# Reshaping a minibinder against a bacterial AAA domain-containing protein

The surface that the binder covered was a patchwork of aromatic side chains on strands, nonpolar ones on neighboring helices, and positively charged residues toward the edge. It belonged to a bacterial AAA domain-containing protein, and the binder, a helical minibinder of 86 residues, met it mainly with its first two helices. All the structures and binding effects that follow were computed, and none was measured.

Target sequence: MFKRQLKMDLPKHQSAFLWGARQTGKSSFLKSNYPKSIYYDLLDTHELARLSKAPYLLREEILAAPKEQIKKPIIIDEIQKIPELLNEIHWLIENSPAHFILCGSSARKLKTQSTNILGGRAWPFYFSL

Starting binder sequence: NELEDLLDDVEFESFMLEVLRSPNMVNLFVKSNWRMHVEEYGDDSEKARKKFEKKMRKSLKKEEKDVEKELKETEKKRDEVRKKLQ

In silico complex, binder last:
């Protein structure tokens, strides 16, 4: 698992999904490895409400951020809580240098029939322009 | 509790299905995985790309169908548990 993430150190503006069951240490791993990245925590009910009502704010905030800051990946934790953000994320990937780590989790472990796309515990997928 | 876990799983599985059904997201996945493939094997010819993409899209379509089946089962179980709590 972590050997794959080491190989994937997101060079050249690549984005990734990080999937896993809850309590697999994904949030701790991300905060340790990306301490200065912009971090949207969708378990925070204030953030959840804010971005649910106005998903376009993601785009506006990232476009206004200093360019040096968005060289690091933008982290959205629990992305499944606001699926509408995927449209804004896609636009940002296509129209700006922004790149993302999109984290999602469930109460049960992910199904073992999943390919590398969905992984067992926390397999990253890459996507880029 | 069982209902809360089922609601959480429905939310996650619905999101996964939405991602796998989004042409924009699928195209991003295919492009990203192709770049990783080229980095590992070195062959960036158009022929290699088309073969890789065809195989990848077929795999993603299979995954979509599997997630859809799983979501339907999770939704059914949620409804059964919810009915019992009424």

Each variant was made from the best design so far and compared with it.

## 1. F15H

We began in the binder's first helix with F15H, which was expected to reduce affinity sharply. The phenylalanine had nestled among the target's F17, W19, I79, Q80, P83 and L86, and with histidine no reliable complex emerged. A smaller, more polar ring probably suited this largely nonpolar pocket poorly, and F15 stayed.

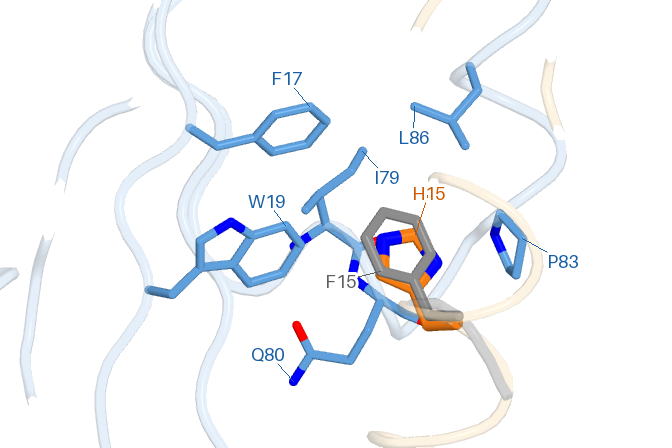
F15H is overlaid on the earlier pose near target F17, W19, I79 and L86, with the old side chain gray, the new one orange and target residues blue. Each close-up shows one of several predicted models, with close polar atoms joined by dashes; the discussion ignores those that don't recur across predictions.

## 2. D5K

The D5K variant was expected to be a weaker binder and was set aside. Near the start of the first helix, the aspartate had rested against the target's A107. Lysine found no lasting partner, and the binder shifted. With the target's R108 next door, a positive charge may have been unwelcome.

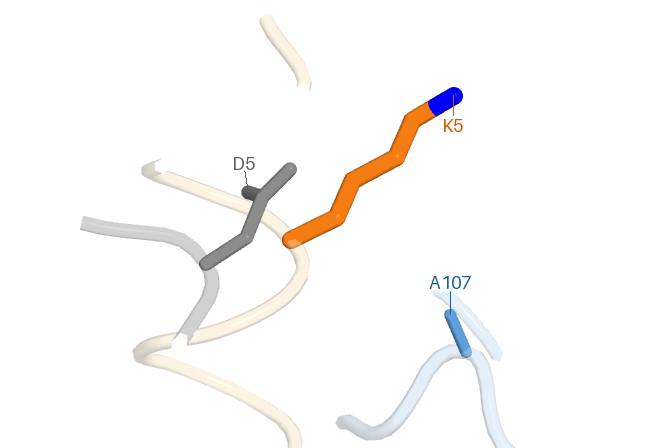
D5K is shown with target A107.

## 3. F12T + M36N

Together, F12T + M36N were expected to reduce affinity greatly, and neither was kept. F12, in the first helix, had lain against the target's W19 and S106, while M36, in the second, had no consistent contact. The variant could not be placed with confidence. Losing the aromatic ring seemed the likelier cause, although the two changes were not separated.

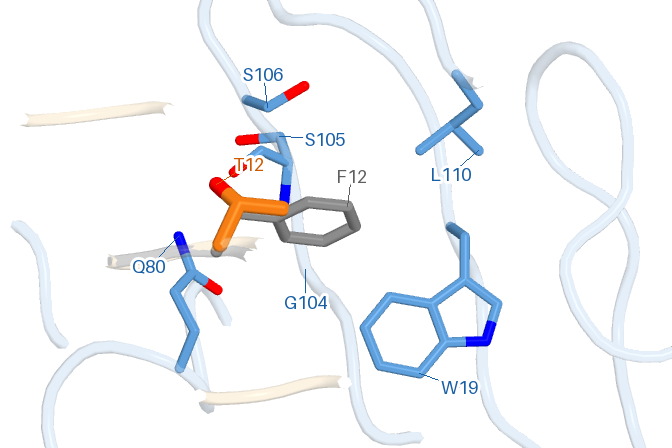
F12T is overlaid on the earlier pose near target W19, S106 and L110.

## 4. F12N + D66E

With F12N + D66E, we had a variant expected to be a much weaker binder, and it was dropped. No dependable binding arrangement remained. D66, in the third helix, had made no regular contact and kept its charge. Suspicion again fell on position 12, where a small polar side chain could hardly cover the target's W19 as phenylalanine had.

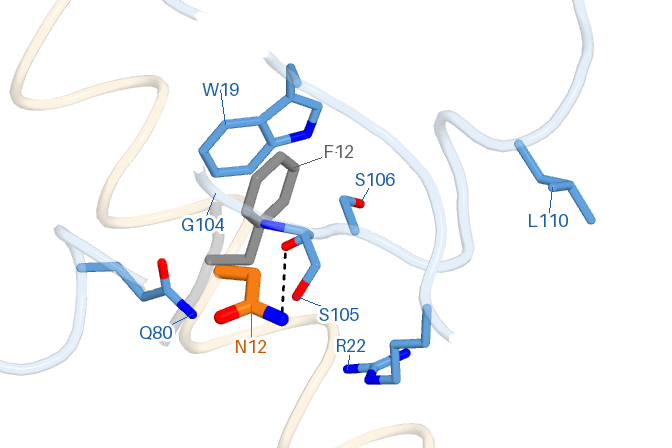
F12N is shown with target W19, R22 and S106.

## 5. M25K

A large reduction in affinity was expected from M25K, so methionine stayed. From the second helix it had leaned on the target's L86, whereas the lysine variant had no trustworthy pose. The two side chains are similarly long and flexible, which suggested that the trouble was burying a charge against leucine.

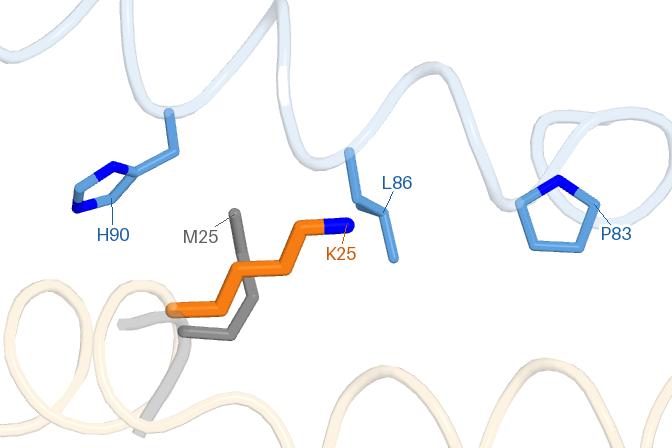
M25K is overlaid on the earlier pose near target P83, L86 and H90.

## 6. E18K

E18K, in the first helix, was expected to enhance affinity and gave a new best design so far. Glutamate had only grazed the target's P83, but lysine settled against it, plausibly using its long hydrocarbon stem. The binder also shifted, bringing its F29 onto the target's L118, so the benefit may not have been purely local.

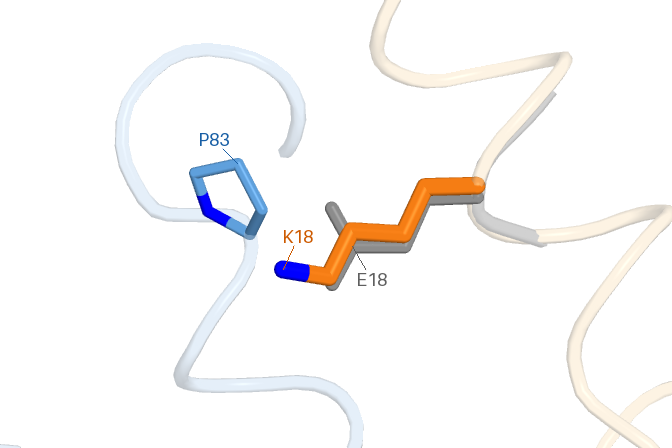
E18K is shown with target P83.

## 7. M25F + S32G

The second-helix pair M25F + S32G was expected to make a stronger binder, and both changes were carried forward. Methionine had touched the target's F17 and L86; phenylalanine kept L86 and reached H90 and F127. Serine had only brushed the target's Q14, while glycine formed a backbone hydrogen bond to it.

As the pose adjusted, the binder's L28 gained the target's F127 and S128, including a hydrogen bond between its backbone and that of S128. Contacts with the target's I117 and L118 were lost. A broad ring and a minimal side chain may have let the helix sit more snugly, but neither could be credited alone.

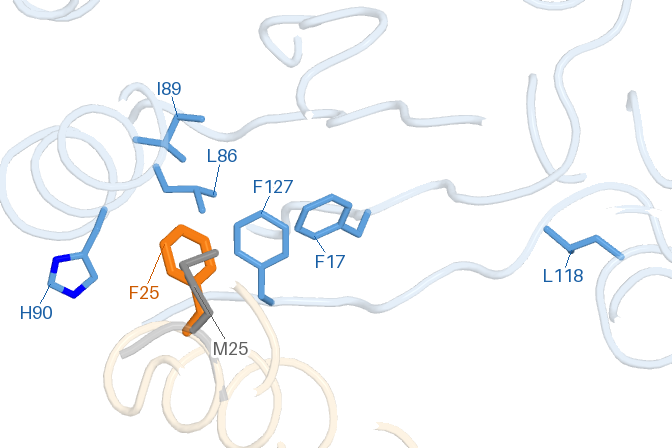
M25F is shown with target F17, L86, H90 and F127.

## 8. F15Y

Back in the first helix, F15Y was expected to reduce affinity steeply and was discarded. Tyrosine touched the same target residues as phenylalanine: F17, I79, Q80, P83 and L86. Elsewhere, the binder's L28 lost the target's I93. Those contacts hardly explained so large an effect, but the added hydroxyl may have been costly to bury, echoing the polar histidine.

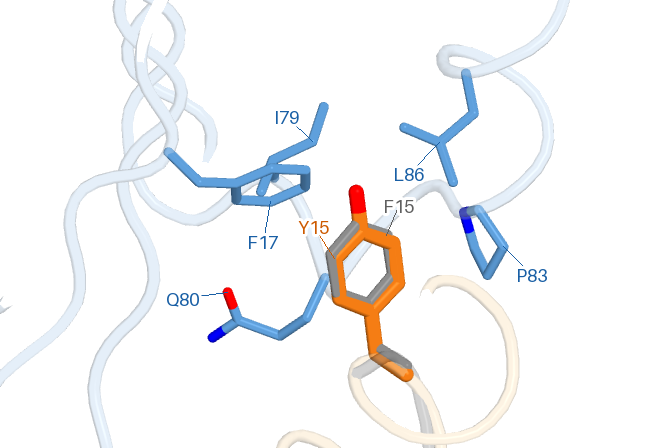
F15Y is shown with target F17, I79, Q80, P83 and L86.

## 9. G32F

G32F was expected to yield a far weaker binder, so glycine remained in the second helix. Its backbone hydrogen bond to the target's Q14 gave way to a ring lying against Q14, Y126 and F127. The binder moved, and its L28 lost the target's S128 and L129, backbone hydrogen bond included. The bulk apparently wedged the helix out of place, despite making contacts of its own.

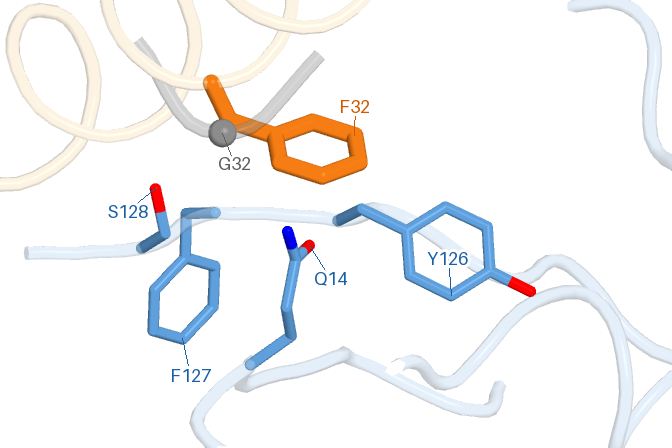
G32F is shown with target Q14, Y126, F127 and S128.

## 10. D9A

Affinity was expected to stay about the same with D9A, which was not adopted. This first-helix aspartate had hydrogen-bonded to the target's S106 and the backbone of A107, and alanine held on to nothing. Perhaps those bonds were worth little more than the ones water could supply.

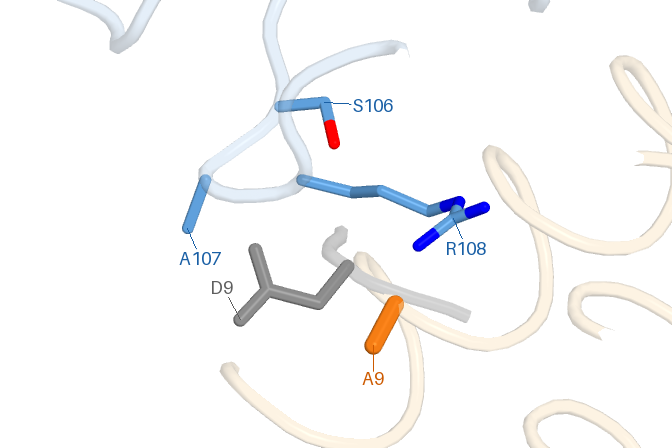
D9A is shown with target S106, A107 and R108.

## 11. V67T

The V67T variant was expected to be neither a stronger nor a weaker binder, and valine stayed. Sitting in the third helix, it had only skimmed the target's K109, and threonine made no sustained contact. The binder's E13 gained a salt bridge and its T74 a hydrogen bond, both with the target's R108, to no evident advantage.

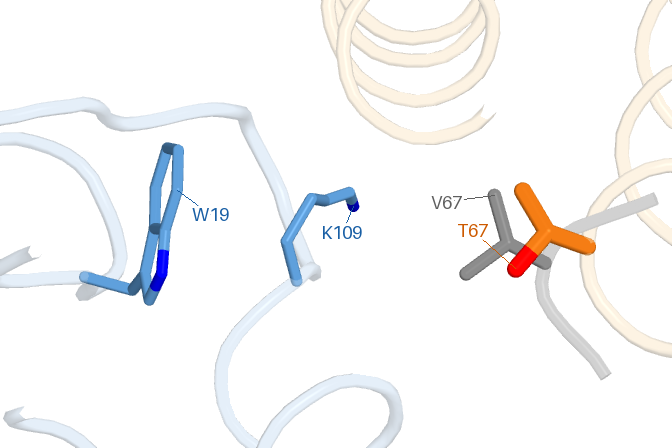
V67T is shown with target W19 and K109.

## 12. F15S

For F15S, the expectation was a much weaker binder, and the change was rejected. The first helix lost the ring that had fitted among the target's F17, I79, Q80, P83 and L86, and no convincing complex formed. Serine presumably left the pocket unfilled and, like histidine and tyrosine, brought polarity into it.

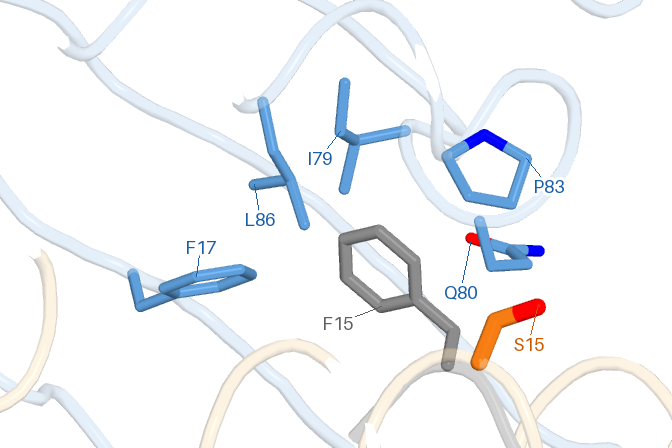
F15S is overlaid on the earlier pose near target F17, I79, P83 and L86.

## 13. K31I + E63Q

K31I + E63Q were expected to leave affinity essentially unchanged and were not retained. In the second helix, isoleucine rested on the target's L129 as lysine had. In the third, glutamine met the target's F125, where glutamate had just brushed W19. The pose shifted, and the binder's F12 and E13 reached the target's L110, yet the added contacts brought no clear gain.

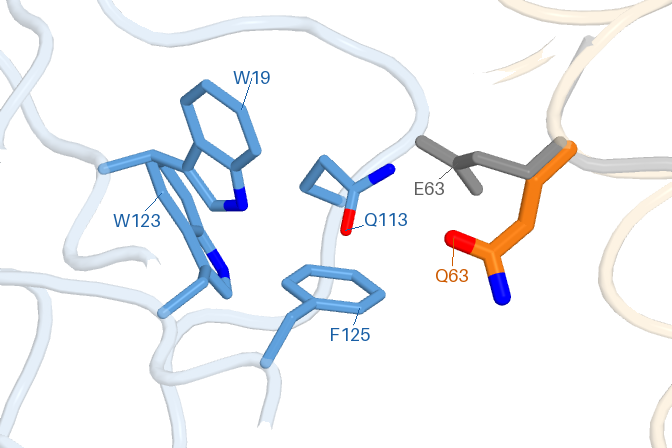
E63Q is shown with target W19, W123 and F125.

## 14. E11N

E11N was expected to reduce affinity severely, so glutamate kept its place in the first helix. It had lain along the target's Q80 and K81 and formed a salt bridge with K81. Asparagine is shorter and neutral, and the variant found no reliable pose. Charge, reach or both probably mattered.

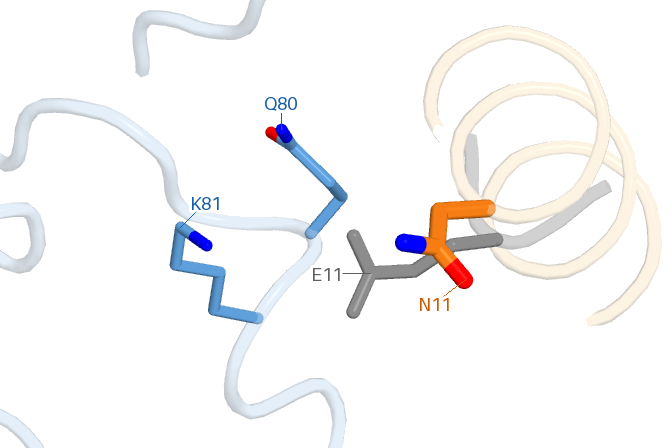
E11N is shown with target Q80 and K81.

## 15. R35L

Little difference in affinity was expected from R35L, and it was left behind. The second-helix arginine had hydrogen-bonded to the target's S128 and the backbone of L129; leucine only grazed these and Q14. The binder's K31 picked up a hydrogen bond to that same backbone, which may have compensated.

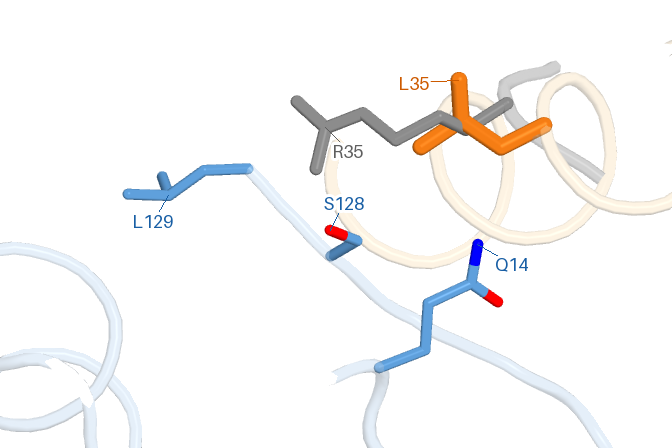
R35L is shown with target Q14, S128 and L129.

## 16. L28V

L28V gave what was expected to be a markedly weaker binder, and leucine stayed. From the second helix, it had spanned the target's H90, I93, F127, S128 and L129. Valine kept only F127 and S128, without the backbone hydrogen bond. The pose shifted, and the binder's M36 left the target's Q14. Being nonpolar was apparently not enough without leucine's reach.

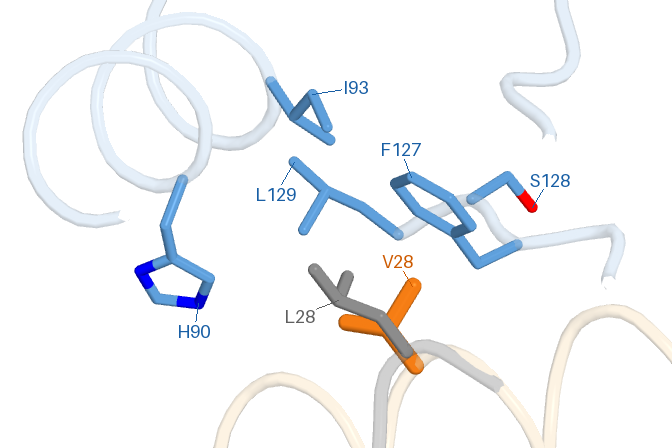
L28V is shown with target H90, I93, F127, S128 and L129.

## 17. F29M

The neighboring change, F29M, was expected to enhance affinity and joined the best design so far. Both side chains lay against the target's F17, F125 and F127, so the contacts did not explain the difference. A flexible methionine may simply have fitted among these rings more comfortably than another rigid ring.

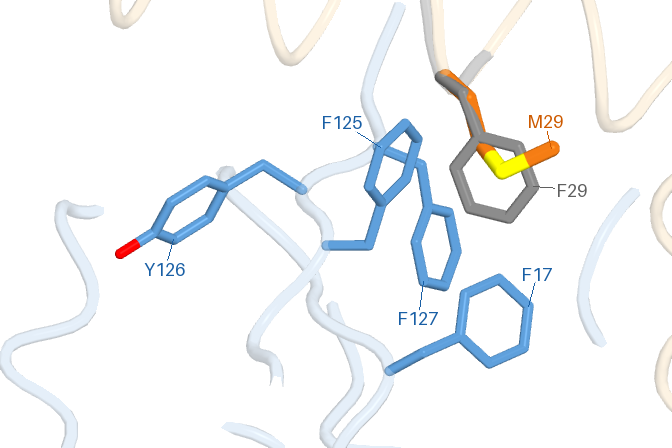
F29M is shown with target F17, F125 and F127.

## 18. V19Y

With V19Y in the first helix, the variant was expected to be a weaker binder and was not kept. Tyrosine touched the target's F17 and L86, just as valine had. The binder gained an M16 contact with target F17 and an E39 salt bridge with target K7, but its D9 lost a salt bridge with target R108, and its K18 left target L86. The larger ring may have nudged the helix off its seat.

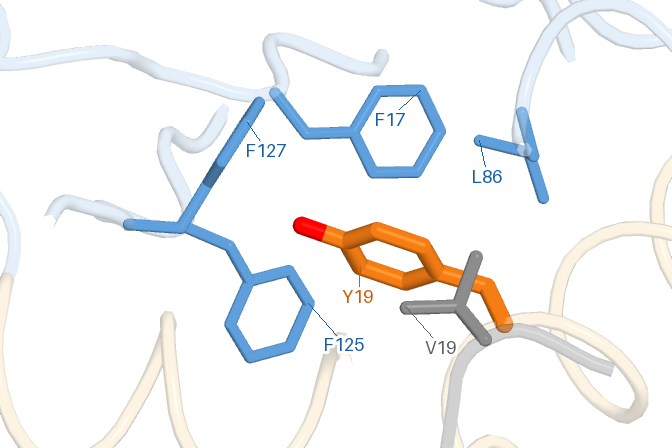
V19Y is shown with target F17, L86, F125 and F127.

## What this target wants from a binder

The best design overall carried E18K + M25F + S32G + F29M and was expected to be a much stronger binder than the starting design.

Final binder sequence: NELEDLLDDVEFESFMLKVLRSPNFVNLMVKGNWRMHVEEYGDDSEKARKKFEKKMRKSLKKEEKDVEKELKETEKKRDEVRKKLQ

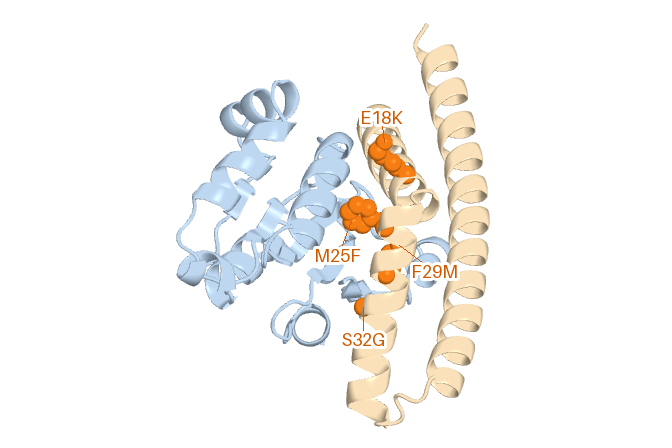
The final complex is shown with the target pale blue, the binder pale orange and the side chains that differ from the start as orange spheres.

The predictions favored a closely fitted nonpolar core. In the binder's first helix, that meant phenylalanine at 15 against the target's F17, I79 and L86, compact valine at 19, and probably phenylalanine at 12 over the target's W19. In the second, it meant leucine at 28 reaching the target's H90 and I93, methionine at 29 among the aromatic rings, and phenylalanine at 25 paired with glycine at 32.

Around that core, they favored the binder's E11 opposite the target's K81, lysine at 18 along the target's P83, and aspartate over lysine at 5. Binder positions 9, 31, 35, 63 and 67 tolerated the changes tried. The predictions argued against polar groups at 15 and probably 12, positive charge at 25, a shorter side chain at 28, and bulky rings at 19 or 32.